The starting design is a 63-residue minibinder with two helices, rich in glutamate and phenylalanine. Its target is a ketosteroid isomerase-like protein from Streptosporangiales, against which it has no reliably predicted resting place. All structures and binding outcomes here are computed, not measured.

Target sequence: MDVIRGYYDAMRHKSADELAELYAEDAVHEFPFRMDGMPEALHGREQIRAAYTATWGASPFDVTDVRDVVVHRGLDPEVFVSEHTVVGTVAGQVLSVPGLLVLRVRDGLIVHNRDYMDATAVTRIRQAA

Starting design: MSEEFLEEFEELKEEFEERMEEQLEEAVDIYAENSDASDEEAEEFKENLEKFFNYFFLIFFEN

This is the structural model for those sequences.
């Protein structure tokens, strides 16, 4: 539970260092809803740190909140599913991006994260205008 | 979509493209330094990260 709270705090703070410290050194962060050509995963704490340093440093999406967090425990006691909505702005427009994480946690650290993000939120803003 | 929104969005797209190259190089340096990565490992990460950035670019700017 503390690692999940820390995950969303790192997102709110846009702190890649806070995020990376939640992962085991050899953890894997996957993107199961990836587009063709996108990498399947980031391998290890330091790839995760570097990728999110760059992403949060360059991203036009300004995260302002993480809401609607619901945590489910898997049949395997190491496994958790955490549903959430990331809220932020792009060009002054509010964007809500629902998603979920399927986490394997061992010794208080994430060893595997399957990061499911709904990218259609941007399309809906353009269509709604 | 208002013309004002579209103009601001296009400006953000141009800013993102400029910053992406800088952030990519910085990210590769951070990874290589922190993990004692070989030149080959750093190059593989760079290629992987380029795909990662392209994914976020498509989400925010290409639909």
């Amino acid at each position: 539970m503390d690692v999940i709270r820390g995950y969303y705090d790192a997102m709110r703070h846009k702190s890649a260092d806070e995020l990376a410290e939640l992962y085991a050194e050899d953890a894997v962060h996957e993107f199961p809803f990836r587009m063709d050509g996108m990498p399947e995963a980031l391998h290890g704490r330091e790839q995760i740190r570097a990728a999110y340093t760059a992403t949060w440093g360059a991203s036009p999406f300004d995260v302002t909140d993480v809401r609607d967090v619901v945590v489910h425990r898997g049949l395997d006691p190491e496994v958790f599913v955490s549903e959430h909505t990331v809220v932020g702005t792009v060009a002054g427009q509010v964007l809500s991006v629902p998603g979920l994480l399927v986490l394997r946690v061992r010794d208080g650290l994430i060893v595997h994260n399957r990061d499911y993000m709904d990218a259609t939120a941007v399309t809906r803003i353009r269509q709604a205008a | 979509m208002s013309e004002e929104f579209l103009e601001e969005f296009e400006e953000l797209k141009e800013e993102f493209e400029e910053r992406m190259e800088e952030q990519l190089e910085e990210a590769v340096d951070i990874y290589a330094e922190n993990s004692d990565a070989s030149d080959e490992e750093a190059e593989e990460f760079k290629e992987n990260l380029e795909k990662f950035f392209n994914y976020f670019f498509l989400i925010f700017f290409e639909n």

## Variant 1: I59M

Predicted engagement of the target by the I59M variant is essentially unchanged. Near the end of the binder's second helix, a branched isoleucine gives way to a flexible methionine. Neither version settles on the target, so there are no dependable contacts to compare, and the starting sequence remains the working design.

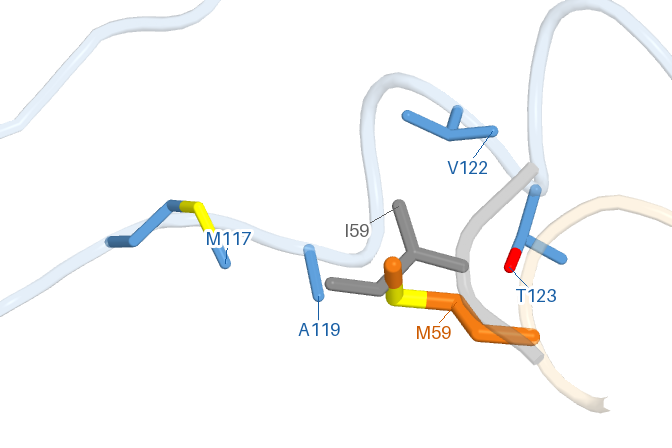
I59M near target Met117, Ala119, Val122 and Thr123, with the old side chain in gray, the new one in orange and target residues in blue. Throughout, dashed lines are the polar contacts of just the one model drawn; the text goes by what most predictions agree on, which may be fewer bonds.

## Variant 2: F52M+F56Y

F52M+F56Y is predicted to be favorable for binding, and the variant becomes the working design. The binder now takes up a definite position. On its second helix, Met52 nestles among target Phe31, Met38, Pro39, Leu42, Ala51 and Thr55, while binder Tyr56 leans on target Thr55. Methionine may adapt to this largely nonpolar patch better than a rigid ring, although either replacement could be responsible.

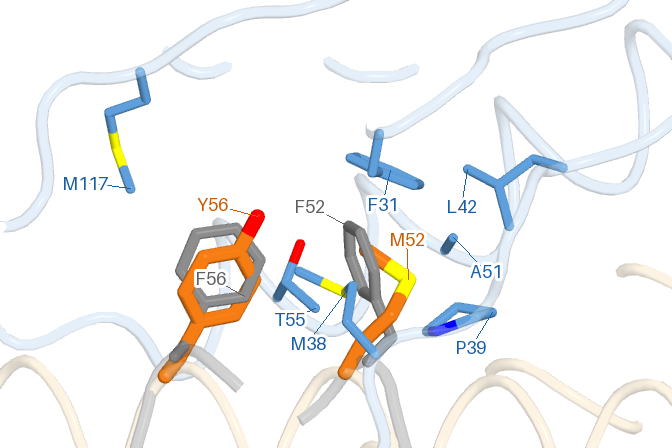
F52M+F56Y with target Phe31, Met38, Pro39, Leu42, Ala51 and Thr55.

## Variant 3: N63T

Taken alone, the N63T variant is expected to bind about as tightly as the working design. The binder's last residue, Asn63, only grazes target Thr123, Arg126 and Gln127. Threonine there hydrogen-bonds to target Arg126 through its backbone, an interaction that needs no particular side chain. The binder keeps Asn63.

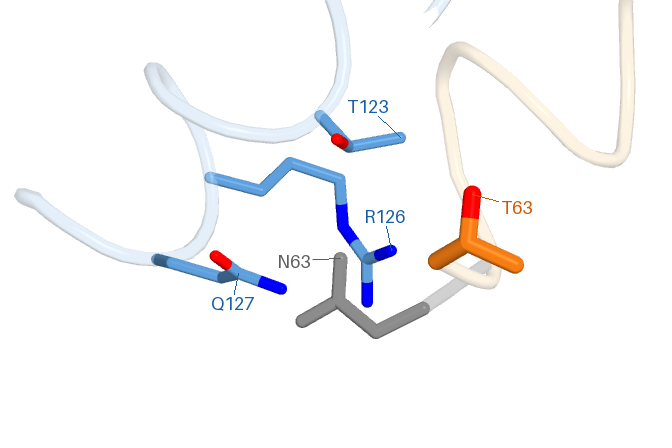
N63T beside target Thr123, Arg126 and Gln127.

## Variant 4: L49P+Y55L

On this prediction, L49P+Y55L would make binding much weaker, and the pair is discarded. In the working design's second helix, Leu49 rests on target Ala51 and Ala54, and binder Tyr55 on target Met35 and Met38. The variant can no longer be placed with confidence. Proline lacks the backbone NH that a helix needs for hydrogen bonding, making it the likelier cause, though it is not tested alone.

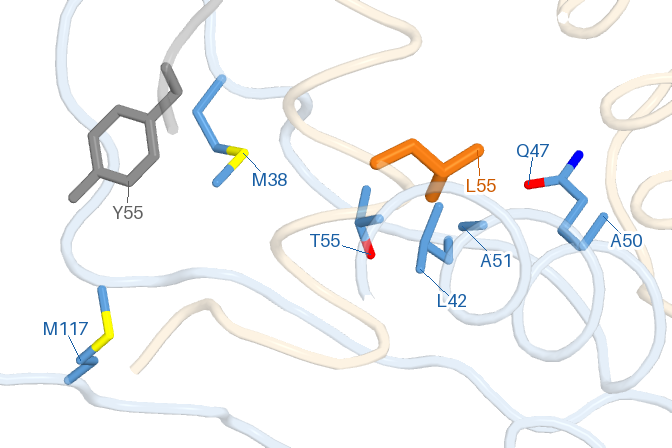
Y55L, with the variant laid onto the earlier design's pose, near target Met38, Leu42, Ala51 and Thr55.

## Variant 5: F5G+F16Q

F5G+F16Q probably impairs binding, according to the prediction. Both replacements strip rings from the binder's first helix: Phe5 lies against target Ala91, Gln93 and Ala129, and binder Phe16 against target Ala58 and Pro60. The variant has no well-defined position, perhaps because it offers less nonpolar surface, or because glycine loosens the helix. Both phenylalanines stay.

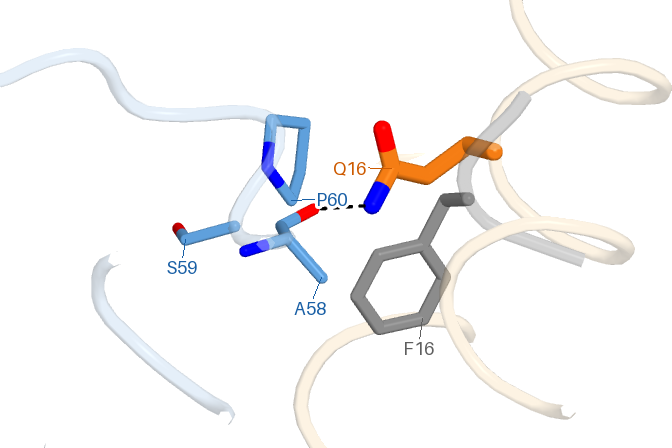
F16Q beside target Ala58, Ser59 and Pro60.

## Variant 6: F53M+E62N

Modelled engagement of the target by the F53M+E62N variant holds about steady. Binder Phe53 covers target Ala54, Thr55 and Ala58, whereas methionine reaches only Ala54. Binder position 62 just brushes target Arg126 either way. Elsewhere the first helix gains packing while binder Met52 loses some, which may even out. The working design is unchanged.

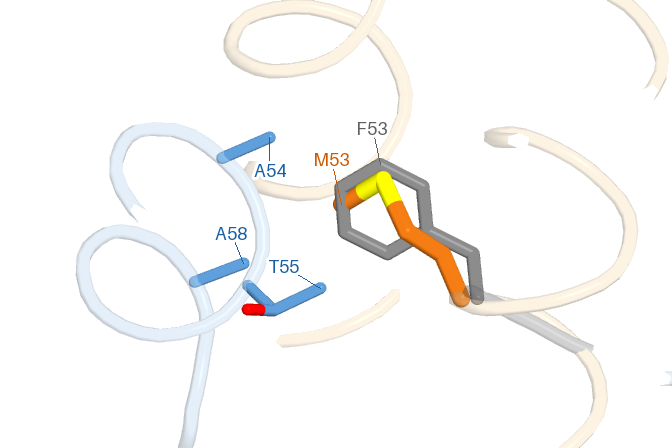
F53M facing target Ala54, Thr55 and Ala58.

## Variant 7: E8L+I30V

E8L+I30V is computed to be neutral for binding and is not adopted. Leucine at binder position 8 touches target Ala91 as glutamate does, suggesting that glutamate's carbon stem already serves this small neighbor. Further along the first helix, neither isoleucine nor valine at position 30 keeps a steady hold on the target.

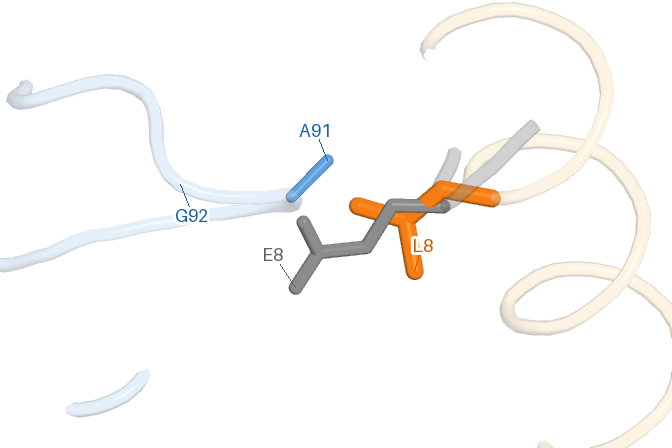
E8L beside target Ala91 and Gly92.

## Variant 8: F9L+N34R

As modelled, the F9L+N34R variant may well bind more tightly than the working design, and it takes that role. Binder Leu9 lies against target Arg126, as phenylalanine does. At the first helix's other end, the hydrogen bond from binder Asn34 to target Glu46 becomes a salt bridge from Arg34. This charge pairing plausibly outweighs repulsion from nearby target Arg49, but the two replacements' effects cannot be separated.

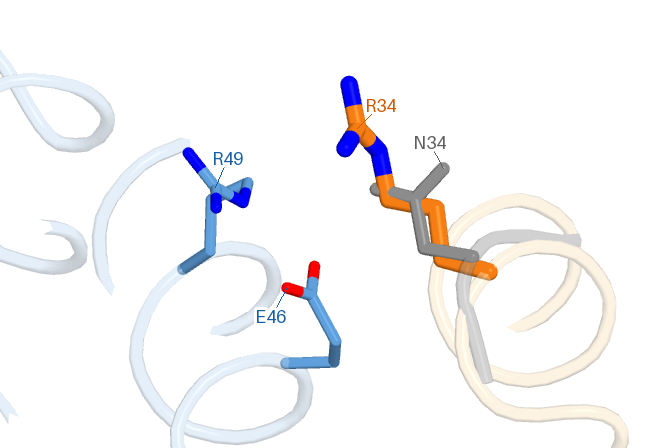
N34R with target Glu46 and Arg49.

## Variant 9: F53L+I59L

On this prediction, F53L+I59L would make binding stronger, and both leucines are carried forward. Binder Ile59 only skims target Met117, Val122 and Thr123, whereas leucine sits against target Ala119 and Val122. Binder Leu53 keeps target Ala54 and Thr55 but gives up Ala58. Leucine's shape and its preference for helices may both help, enough to offset a lost hydrogen bond between binder Tyr31 and target Gln47.

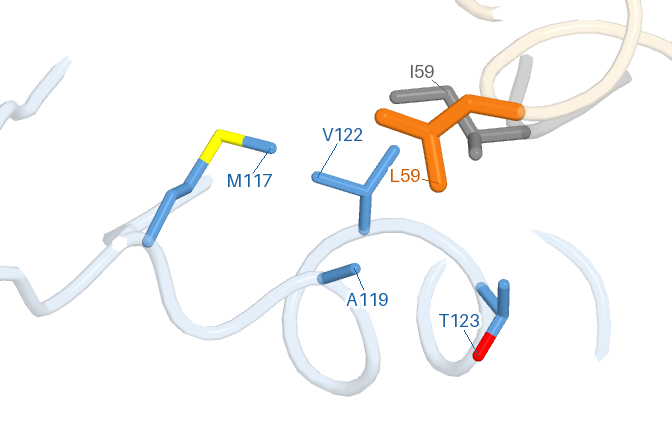
I59L among target Met117, Ala119, Val122 and Thr123.

## Variant 10: L6M+F45Y

L6M+F45Y probably impairs binding, by a large predicted margin, and is dropped. Binder position 6 has no lasting target contact in either form, which points toward position 45. There, phenylalanine meets target Gln47, Ala50 and Ala51, while tyrosine hydrogen-bonds to the backbone of Gln47 and Ala51. Making room for the hydroxyl may shift the second helix: binder Leu49 loses target Ala54, and binder Met52 loses target Leu42.

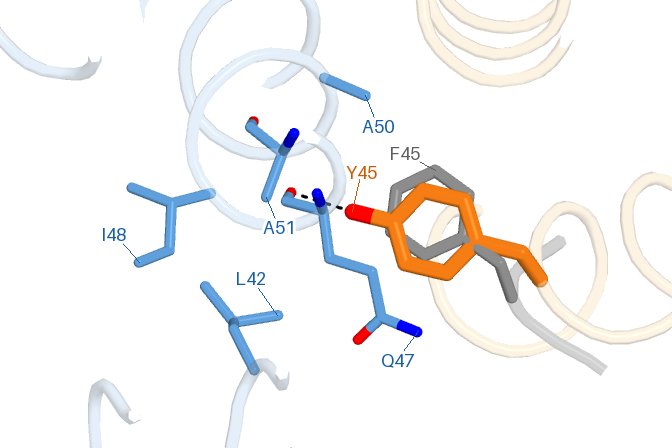
F45Y near target Leu42, Gln47, Ala50 and Ala51.

## Variant 11: F5Y+F16H

Predicted engagement of the target by the F5Y+F16H variant wanes, so the working design stands. Binder Tyr5 keeps most of phenylalanine's neighbors but loses target Ile125. Binder His16 adds packing and hydrogen-bonds to the backbone of target Ala58 and Ser59. Meanwhile, binder Leu9 and Leu12 part from target Arg126 and Pro60, respectively. The new bonds may not repay that loss and the cost of taking polar groups out of water.

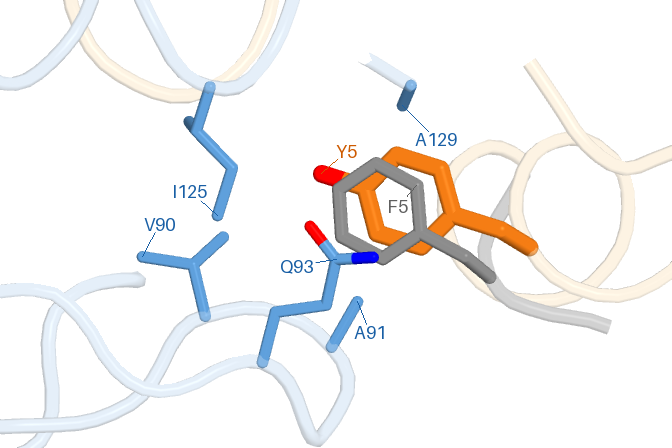
F5Y with target Ala91, Gln93, Ile125 and Ala129.

## Variant 12: L12W+F61W

L12W+F61W is predicted to be strongly unfavorable for binding, and neither replacement is kept. Binder Leu12 and Phe61 converge on target Pro60 from different helices. Binder Trp12 retains that contact but loses target Ala91, while binder Trp61 loses both Pro60 and a backbone hydrogen bond to target Arg126. One or both tryptophans may be too bulky for this junction.

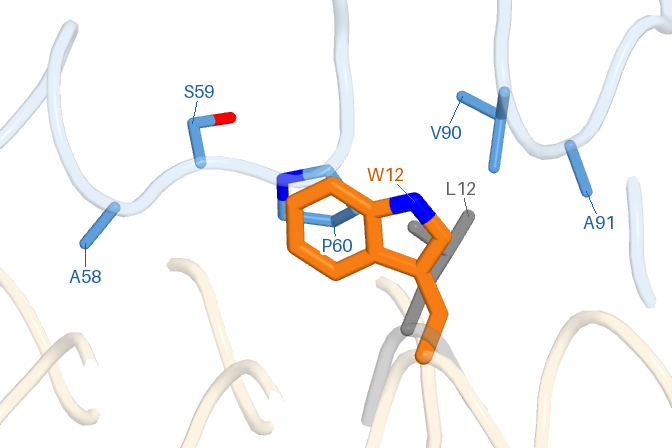
L12W near target Pro60, Val90 and Ala91.

## Variant 13: F16Y

Taken alone, the F16Y variant is expected to bind more tightly than the working design, and it is carried forward. Either ring rests on target Ala58, and the only other change is that binder Met52 loses target Leu42, so the contacts do not explain the gain. Together with the glutamine and histidine variants, this hints that binder position 16 favors a six-membered aromatic ring.

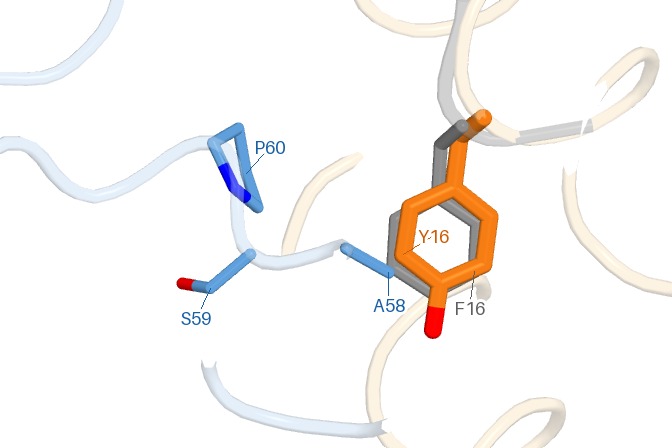
F16Y beside target Ala58, Ser59 and Pro60.

## Variant 14: F60L+E62D

On this prediction, F60L+E62D would make binding weaker, and the pair is set aside. Binder Phe60 spans target Pro60, Phe61, Val90 and Val122, and its backbone hydrogen-bonds to target Arg126. Leucine retains only target Pro60 and Val122. Since binder position 62 hardly meets the target with either acid, an underfilled hydrophobic pocket is the likelier explanation.

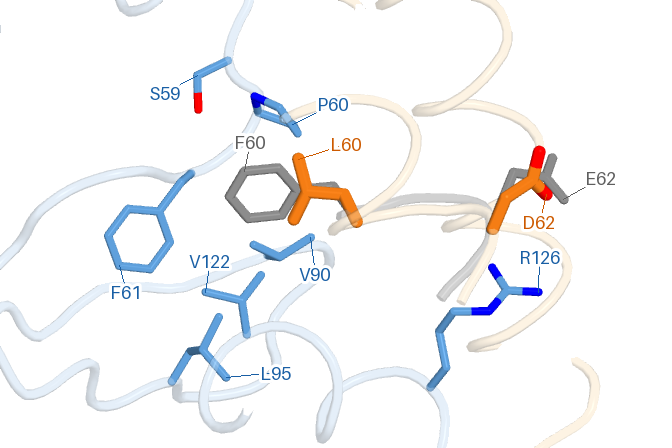
F60L+E62D with target Pro60, Phe61, Val90, Val122 and Arg126.

## Variant 15: F5Q+Y55E

F5Q+Y55E probably makes no difference to binding, as computed. Binder Gln5 trades the ring's packing on target Ala91, Gln93 and Ile125 for a hydrogen bond to the backbone of target Gly92. Binder Glu55 keeps tyrosine's contacts with target Met35 and Met38 and bonds to the backbone of target Gly37. Both sites may tolerate polar residues, or a gain may mask a loss. The working design stays.

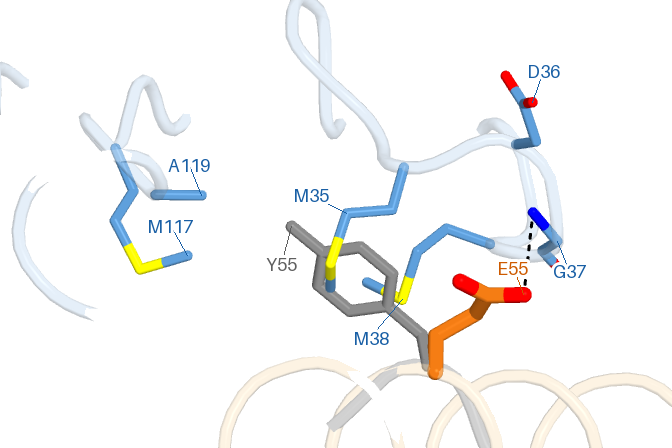
Y55E beside target Met35, Asp36, Gly37 and Met38.

## Variant 16: M1S+Q23L

Predicted engagement of the target by the M1S+Q23L variant intensifies, and it becomes the working design. Binder Met1 makes only glancing contact, and serine there makes none that lasts. Midway along the first helix, Gln23 hovers by the target, whereas leucine settles onto target Ala54 and Ala58. Binder Arg19 also gains a hydrogen bond to the backbone of target Gly57. Matching leucine to the alanines' methyl groups is a plausible cause, though unproven for Q23L alone.

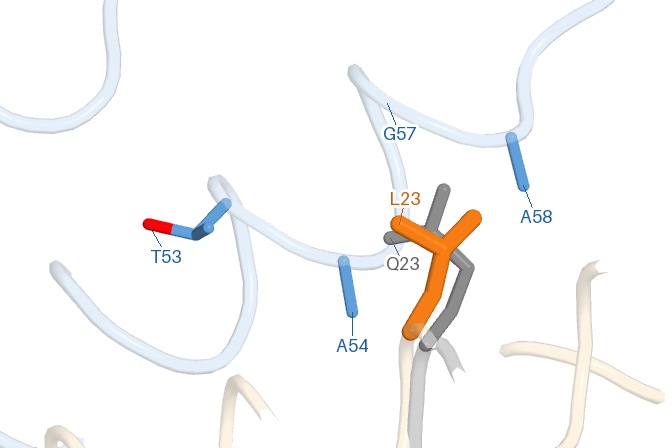
Q23L facing target Thr53, Ala54, Gly57 and Ala58.

## The resulting design

The best design overall carries M1S+F9L+F16Y+Q23L+N34R+F52M+F53L+F56Y+I59L. It is predicted to bind far better than the starting design, through a confidently modelled interface that uses both helices.

Final sequence: SSEEFLEELEELKEEYEERMEELLEEAVDIYAERSDASDEEAEEFKENLEKMLNYYFLLFFEN

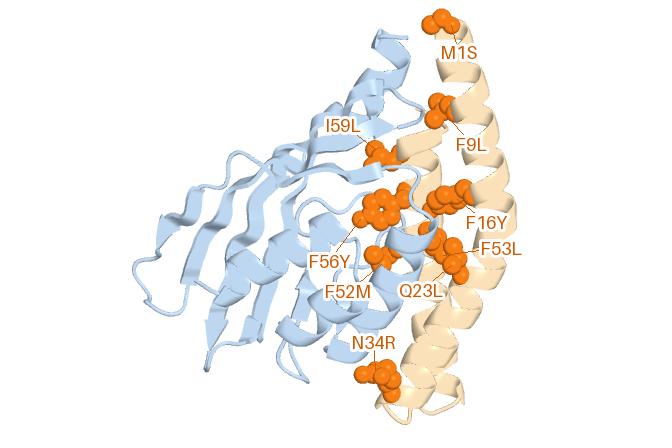
The whole final complex, with the target in pale blue, the binder in pale orange and side chains that differ from the start as orange spheres.

## What the target wants

The predictions favor nonpolar side chains sized to their sites. Along the target stretch bearing Ala50, Ala51, Ala54 and Ala58, these are binder Leu23, Phe45, Leu49 and Leu53. Flexible binder Met52 fits the patch around target Phe31 and Met38, with binder Tyr56 alongside. Binder Leu59 meets target Ala119 and Val122, and binder Phe60 reaches target Phe61 and Val90, which leucine does not. Near target Pro60, the predictions favor binder Leu12, Phe61 and Tyr16, the last being the only gain traced to a single replacement.

Polar interactions complement this packing. Binder Arg34 supplies a positive charge for target Glu46, binder Arg19 bonds to the backbone of target Gly57, and the binder's C-terminal backbone bonds to target Arg126. Binder positions 8, 30 and 63 appear tolerant of the replacements tried.

The cautions all come from paired replacements, so they are inferences. In the binder, avoid proline at 49, tryptophan at 12 and 61, a hydroxyl on the ring at 45, a smaller side chain at 60, and removing the rings at 5 and 16 together. An extra hydrogen bond is no guarantee of better predicted binding, especially when the surrounding packing is lost.